# Substitutions in a minibinder against a YkgJ family protein

The target was a YkgJ family cysteine cluster protein from Thermotogales.

Target sequence: MKKNIGIEIPGICKACGGKCCKTFPGLATPEDFGAPDRDLMREKLLKALISGRWTVDWVDQDAELYFVRPAIKGFEGSVFDHAYNGECTFLTNTGCELDFSERPESCRMLIPKLEERCDPQGYTRMYVSKIWKDYVDVLIDVAIEVENSQ

Starting binder sequence: MRRRPGESRKEFLRRSLAEALKEGPERFLDAVIAFNGYSAVSFVLSQMSKEDLIYKKEKVVEEAEKRGYYQLAADMAELFEEAIEEN

Folding the sequences together gives this model.
């Protein structure tokens, strides 16, 4: 499936109040955190997870299918957090707190729609978890390290 | 539902999801949420006819969207479509 870079349309996103981010945060990929450079990934993941604004979630722990996403409001600081609904920690009254380039890949790839949900272009939790599987060792090692330090 | 003598955890999850899907989309999604095992979902769907998959996909996706779980709806649609393509 061919994916096209999304763009923010400021008037639509501001008017809707971030309706997509109110139901579930965006989905990050390993490249958002420095892949394939594993040393850089460790540094970026440590910073993100220590901040409490990012968390590790999963679709199947037995199959080692994990992914990284922004925390849900009210659950910041949880290194591991499993959820199906909740408002993104970065959502503000004026839109996303993150600059576009700092947003999860799924957020940057959204195709805005005026009267309906934005098009996620196939970015599902299963899809990103399959990409994260190549880096699950780095991810879980860092997550456990952060959890033990807290 | 209880685990049977000699039944592994994996076998129990598969059976539980299969039974929940027979009962309807609401029970199925409750089980998916409770068991957190998309590999077990994939296995259950792989055992179904294409016709049954097409019908149940619609009902499961509708229920997930009704609950406001749009990411779960997208996940289910993807898993069902993969099974439809393979069967």

All structures and binding effects here were computed rather than measured, and may be mistaken.

## Binder tyrosines facing target Tyr84 and Val59

Round 1 tried Y69N, which ranked far worse than the starting parent sequence. In a binder loop, Tyr69 had rested against target Tyr84 and Asn85, whereas the variant could not be placed reliably on the target. A small polar amide probably offered too little nonpolar surface to replace the ring.

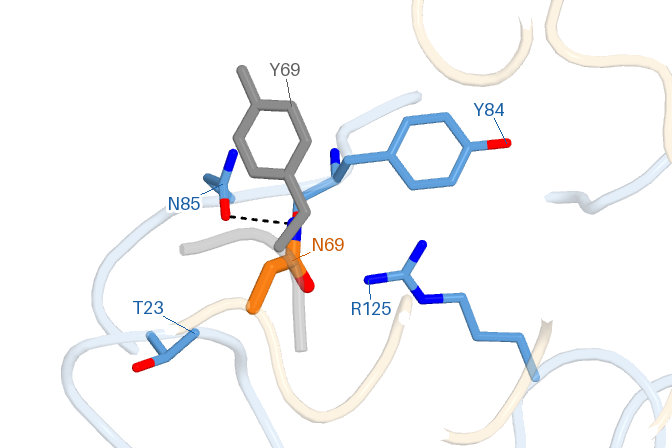
Y69N, with the old side chain in gray, the new one in orange, and target Thr23, Tyr84, Asn85 and Arg125 in blue. These views use one predicted model apiece and draw its polar contacts as dashes; only those that persist from model to model count as bonds in the text.

In round 2, Y38S was predicted to weaken binding. Binder Tyr38, in helix 3, had lain against target Val59 and Met126 and hydrogen-bonded to Arg125, while its backbone bonded to Val59 and Asp60. No dependable model of the variant complex emerged, but serine seemed too short to keep the side-chain contacts.

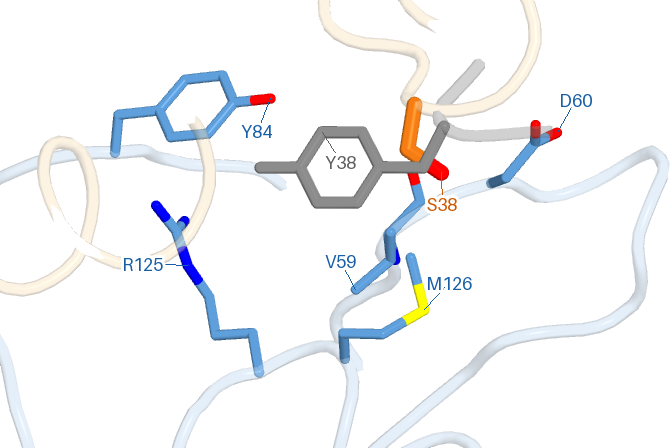
Y38S among target Val59, Asp60, Arg125 and Met126.

Y69S, in round 3, ranked worse than the parent sequence. Its binding geometry was uncertain, and lost packing against target Tyr84 and Asn85 was again the likely cost. The contacts did not explain why serine fared less badly than asparagine.

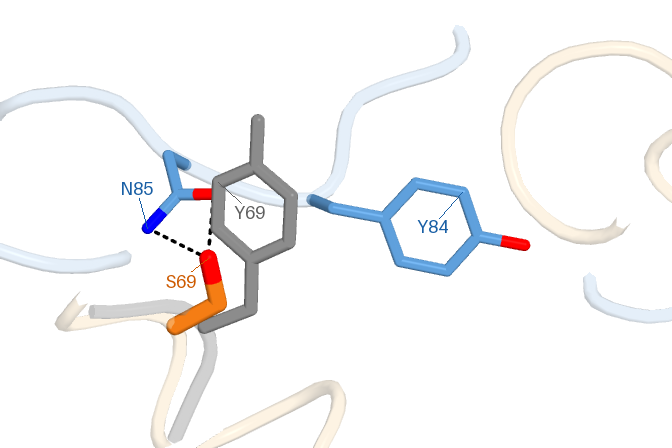
Y69S beside target Tyr84 and Asn85.

Round 4 combined V32E+Y38R, and the modelled interaction got much weaker. Binder Val32, in helix 2, had only grazed target Tyr84. Arginine at position 38 may have brought positive charge too near target Arg125, but with paired substitutions and no trustworthy placement, the cause stayed open.

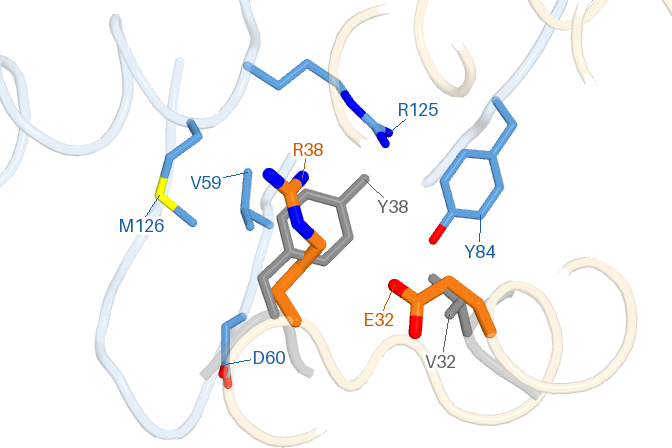
V32E+Y38R with target Val59, Asp60, Tyr84, Arg125 and Met126.

In round 5, V32A+Y69H was predicted to be damaging. The binder's position on the target was unresolved. Histidine, smaller and more polar than tyrosine, may have covered target Tyr84 and Asn85 less well, though trimming binder Val32 could also have mattered.

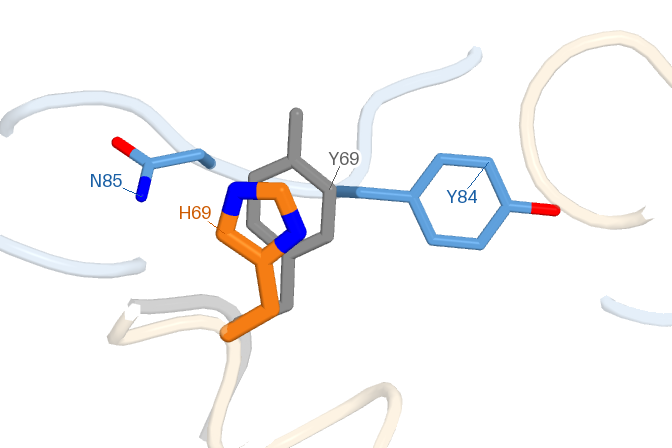
Y69H next to target Tyr84 and Asn85.

## Polar contacts with target His82, Thr124 and Arg125

Round 6 introduced N36S+E78L, which ranked about level with the parent sequence and was not kept. In the binder loop, Ser36 preserved the packing and hydrogen bond of Asn36 with target His82, adding bonds to Tyr84 and the Val59 backbone. In binder helix 5, Leu78 exchanged the glutamate's hydrogen bond to target Thr124 for packing against Thr124 and Met126. Both changes may have been neutral, or they may have offset each other.

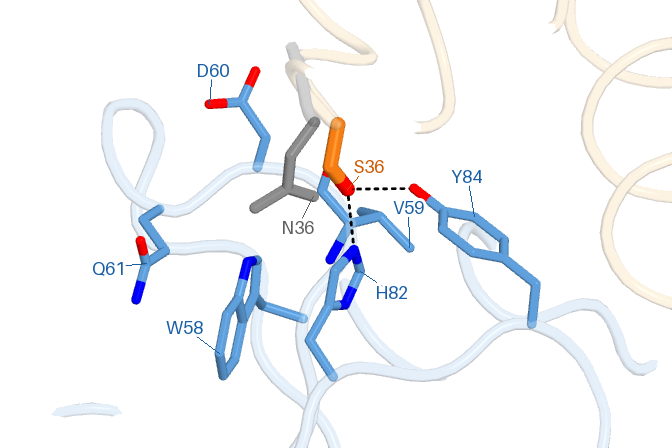
N36S among target Trp58, Val59, His82 and Tyr84.

With Y38F+D75A, round 7 was predicted to weaken binding greatly. The pair removed the hydroxyl of binder Tyr38 and the carboxylate of Asp75, in helix 5, which had formed a salt bridge with target Arg125 and hydrogen-bonded to its backbone. The variant had no reliable binding mode, plausibly because that arginine lost both polar partners.

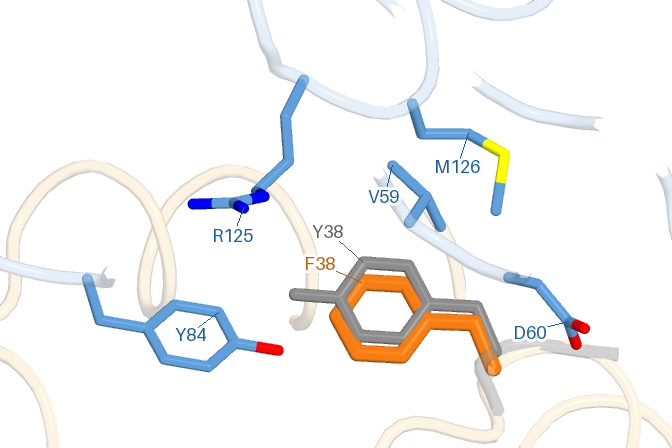
Y38F near target Val59, Asp60, Arg125 and Met126.

Round 8, L72V+D75N, ranked far worse, leaving the starting design as the parent sequence. Binder Leu72, in helix 5, had leaned on target Tyr84, which valine might not reach, and neutral Asn75 could not form the salt bridge with target Arg125. The complex was too uncertain to interpret, and either loss could have been responsible.

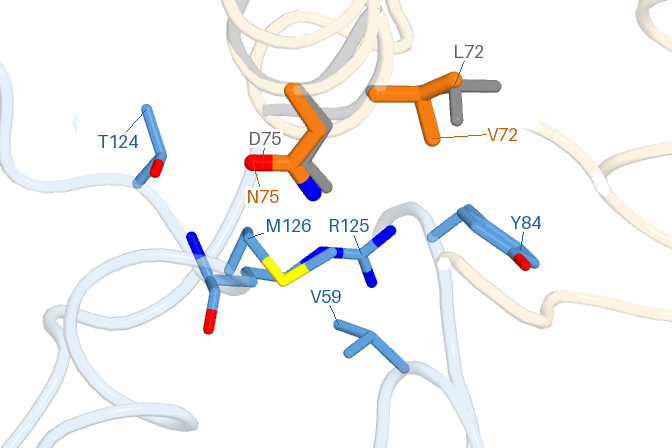
L72V+D75N laid onto the parent's pose, with target Tyr84, Thr124, Arg125 and Met126.

## Around target Asp60 and Arg117

In round 9, S39T was predicted to strengthen binding greatly, and the variant became the parent sequence. Like serine, Thr39 in binder helix 3 hydrogen-bonded to target Asp60 through both backbone and side chain. Elsewhere, binder Gln71 gained packing against target Arg125, while binder Tyr38 lost its hydrogen bond to that residue. The added methyl may have steadied the hydroxyl, but the contacts did not account for so large a gain.

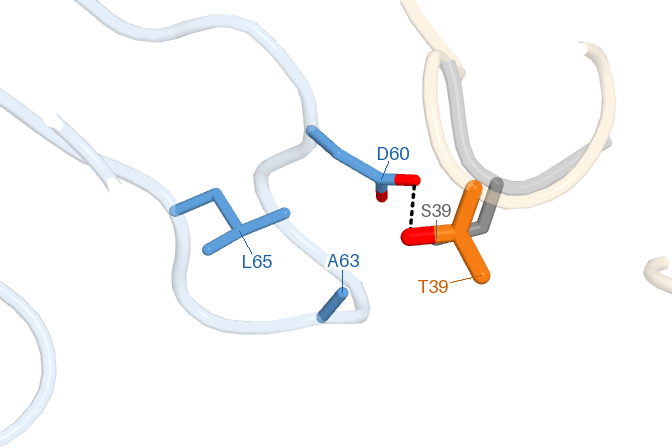
S39T beside target Asp60, Ala63 and Leu65.

Round 10 tested N36I+G37A, and the modelled interaction became much weaker. In the parent's loop, Asn36 had touched target Trp58 and His82 and hydrogen-bonded to the latter, while binder Gly37 only skimmed target Val59 and Asp60. No convincing arrangement was found for the variant. Isoleucine's side chain could not supply that hydrogen bond, although this round alone did not separate the substitutions.

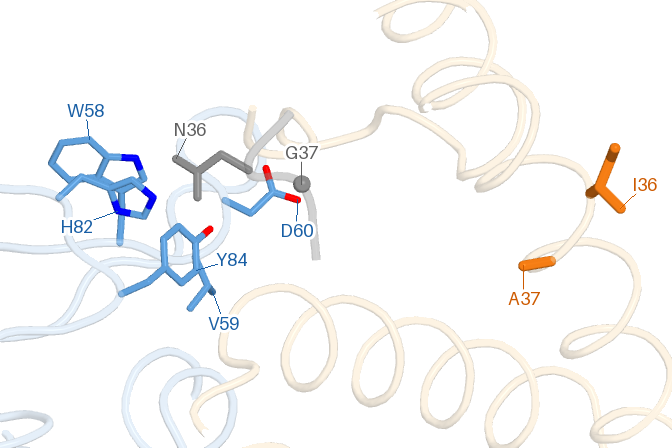
N36I+G37A superimposed on the parent's pose, with target Trp58, Val59, Asp60 and His82.

G68D+Y70Q, in round 11, was predicted to be severely damaging. Binder loop position 68 went from slight contact with target Asn85 to a backbone hydrogen bond. In helix 5, binder Gln70 still met target Thr23 and Arg117, as Tyr70 had, and added a hydrogen bond to Arg117. These gains did not explain the result; losing the broad ring or glycine's flexibility may have outweighed them.

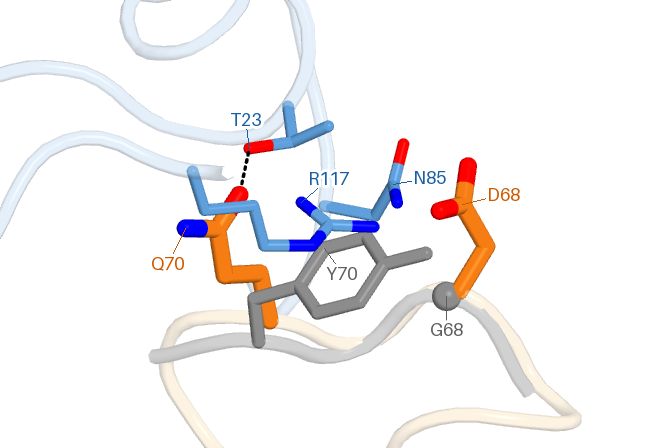
G68D+Y70Q with target Thr23, Asn85 and Arg117.

Round 12 made the single substitution Y70E, which ranked far worse. Binder Glu70 stayed against target Thr23 and Arg117 and formed a salt bridge with the latter, and binder Tyr38 regained its bond to target Arg125. Together with round 11, this suggested that the patch preferred a wide aromatic face to an extra polar partner.

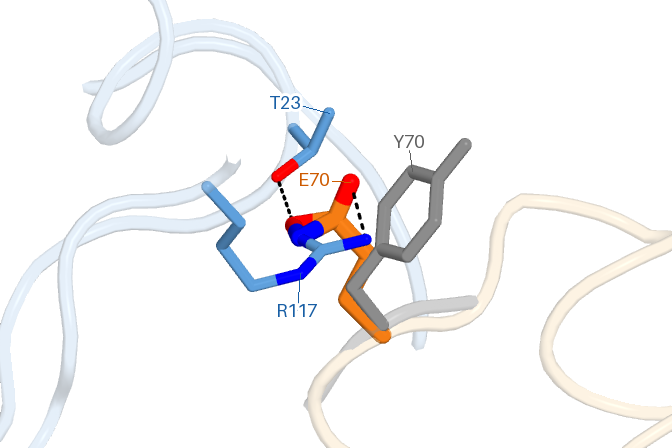
Y70E beside target Thr23 and Arg117.

In round 13, G37A alone ranked better and was carried forward. Like glycine, binder Ala37 merely brushed target Val59 and Asp60, but its neighbors gained packing, Asn36 against Val59 and Thr39 against Asp60. Alanine may have stiffened the loop in a useful shape. The result also pointed to N36I as the likely liability in round 10.

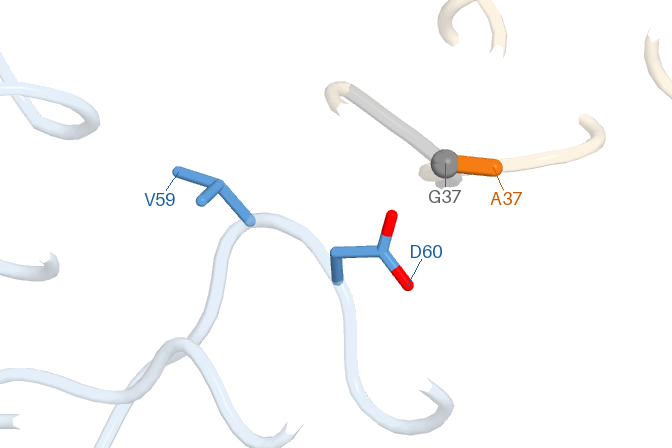
G37A near target Val59 and Asp60.

## Around target Phe24 and Tyr84

Round 14 paired Q71H+D75F and was predicted to weaken binding sharply. In binder helix 5, Gln71 had sat against target Phe24 and Arg125, and Asp75 had engaged Arg125 through packing, a hydrogen bond and a salt bridge. The variant's placement was unreliable. As in rounds 7 and 8, a large drop accompanied loss of the aspartate, which was never changed alone.

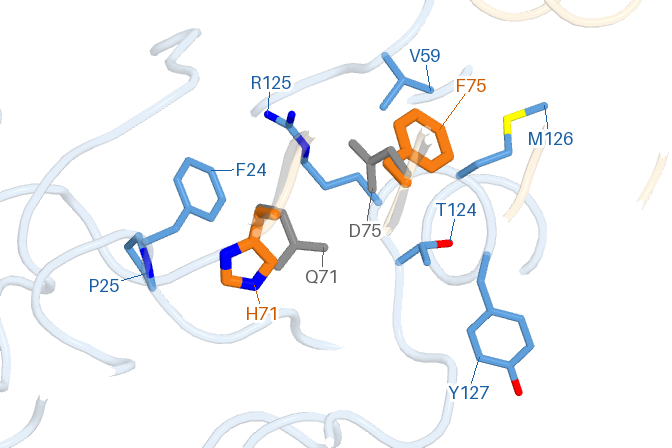
Q71H+D75F overlaid on the parent's pose, with target Phe24, Thr124, Arg125 and Met126.

Q71M, in round 15, was predicted to be tolerated, ranking about the same, so the parent sequence stood. Binder Met71 kept the contacts with target Phe24 and Arg125 and also reached Leu27. The site seemed to accept a flexible side chain, polar or not, without rewarding the extra contact.

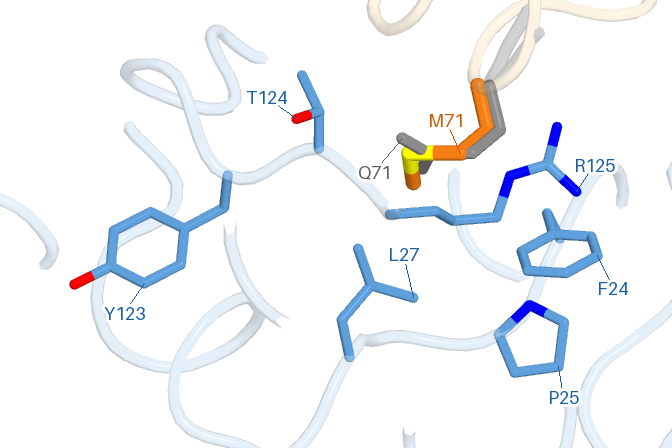
Q71M among target Phe24, Leu27, Tyr123 and Arg125.

Round 16 brought I33M+Y69L; the modelled interaction got stronger, and both were kept. Met33, in binder helix 2, lay against target Tyr84 as isoleucine had, and binder Leu69 retained the tyrosine's contacts with target Tyr84 and Asn85. The backbone of binder Val32 gained a hydrogen bond to target Tyr84. Neither substitution could be credited separately, but nonpolar bulk without a ring apparently sufficed at position 69 in this pairing.

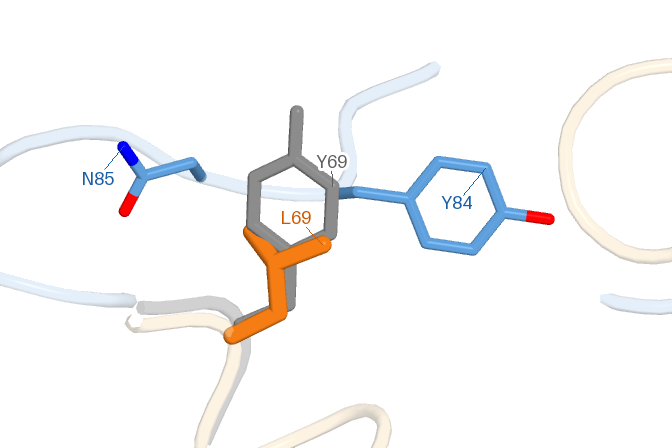
Y69L beside target Tyr84 and Asn85.

## The whole interface

The best design carried I33M+G37A+S39T+Y69L, ranked far better than the start, and had a confidently predicted interface.

Final binder sequence: MRRRPGESRKEFLRRSLAEALKEGPERFLDAVMAFNAYTAVSFVLSQMSKEDLIYKKEKVVEEAEKRGLYQLAADMAELFEEAIEEN

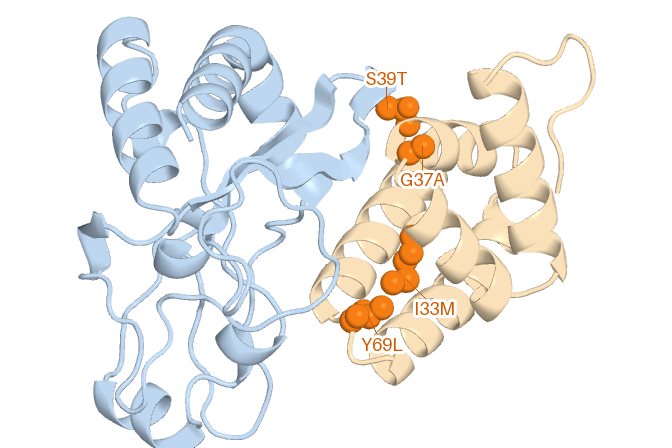
The final complex, with the target in pale blue, the binder in pale orange and the side chains of I33M+G37A+S39T+Y69L as orange spheres.

The predictions favored nonpolar cover for target Tyr84 from binder Met33, Leu69 and Leu72. Along target Val59, Asp60 and His82, they favored a small hydrogen-bonding residue at binder position 36, followed by alanine, tyrosine and threonine, with Thr39 giving the largest gain. Target Thr23 and Arg117 were best served by binder Tyr70, and target Arg125 apparently by a carboxylate at position 75. Position 71 accepted glutamine or methionine. The salt bridges from binder Arg9 and Glu82 to target Asp62 and Lys130, respectively, went untested, as did the packing of binder Leu79 against target Met126.

The predictions disfavored small polar residues at binder positions 38 and 69, glutamate at 70, and the combinations that removed Asp75 or introduced Ile36, Arg38, His69 or Gln70. Overall, they favored modest changes that preserved existing packing and polar partners over trading a ring for a new hydrogen bond or salt bridge.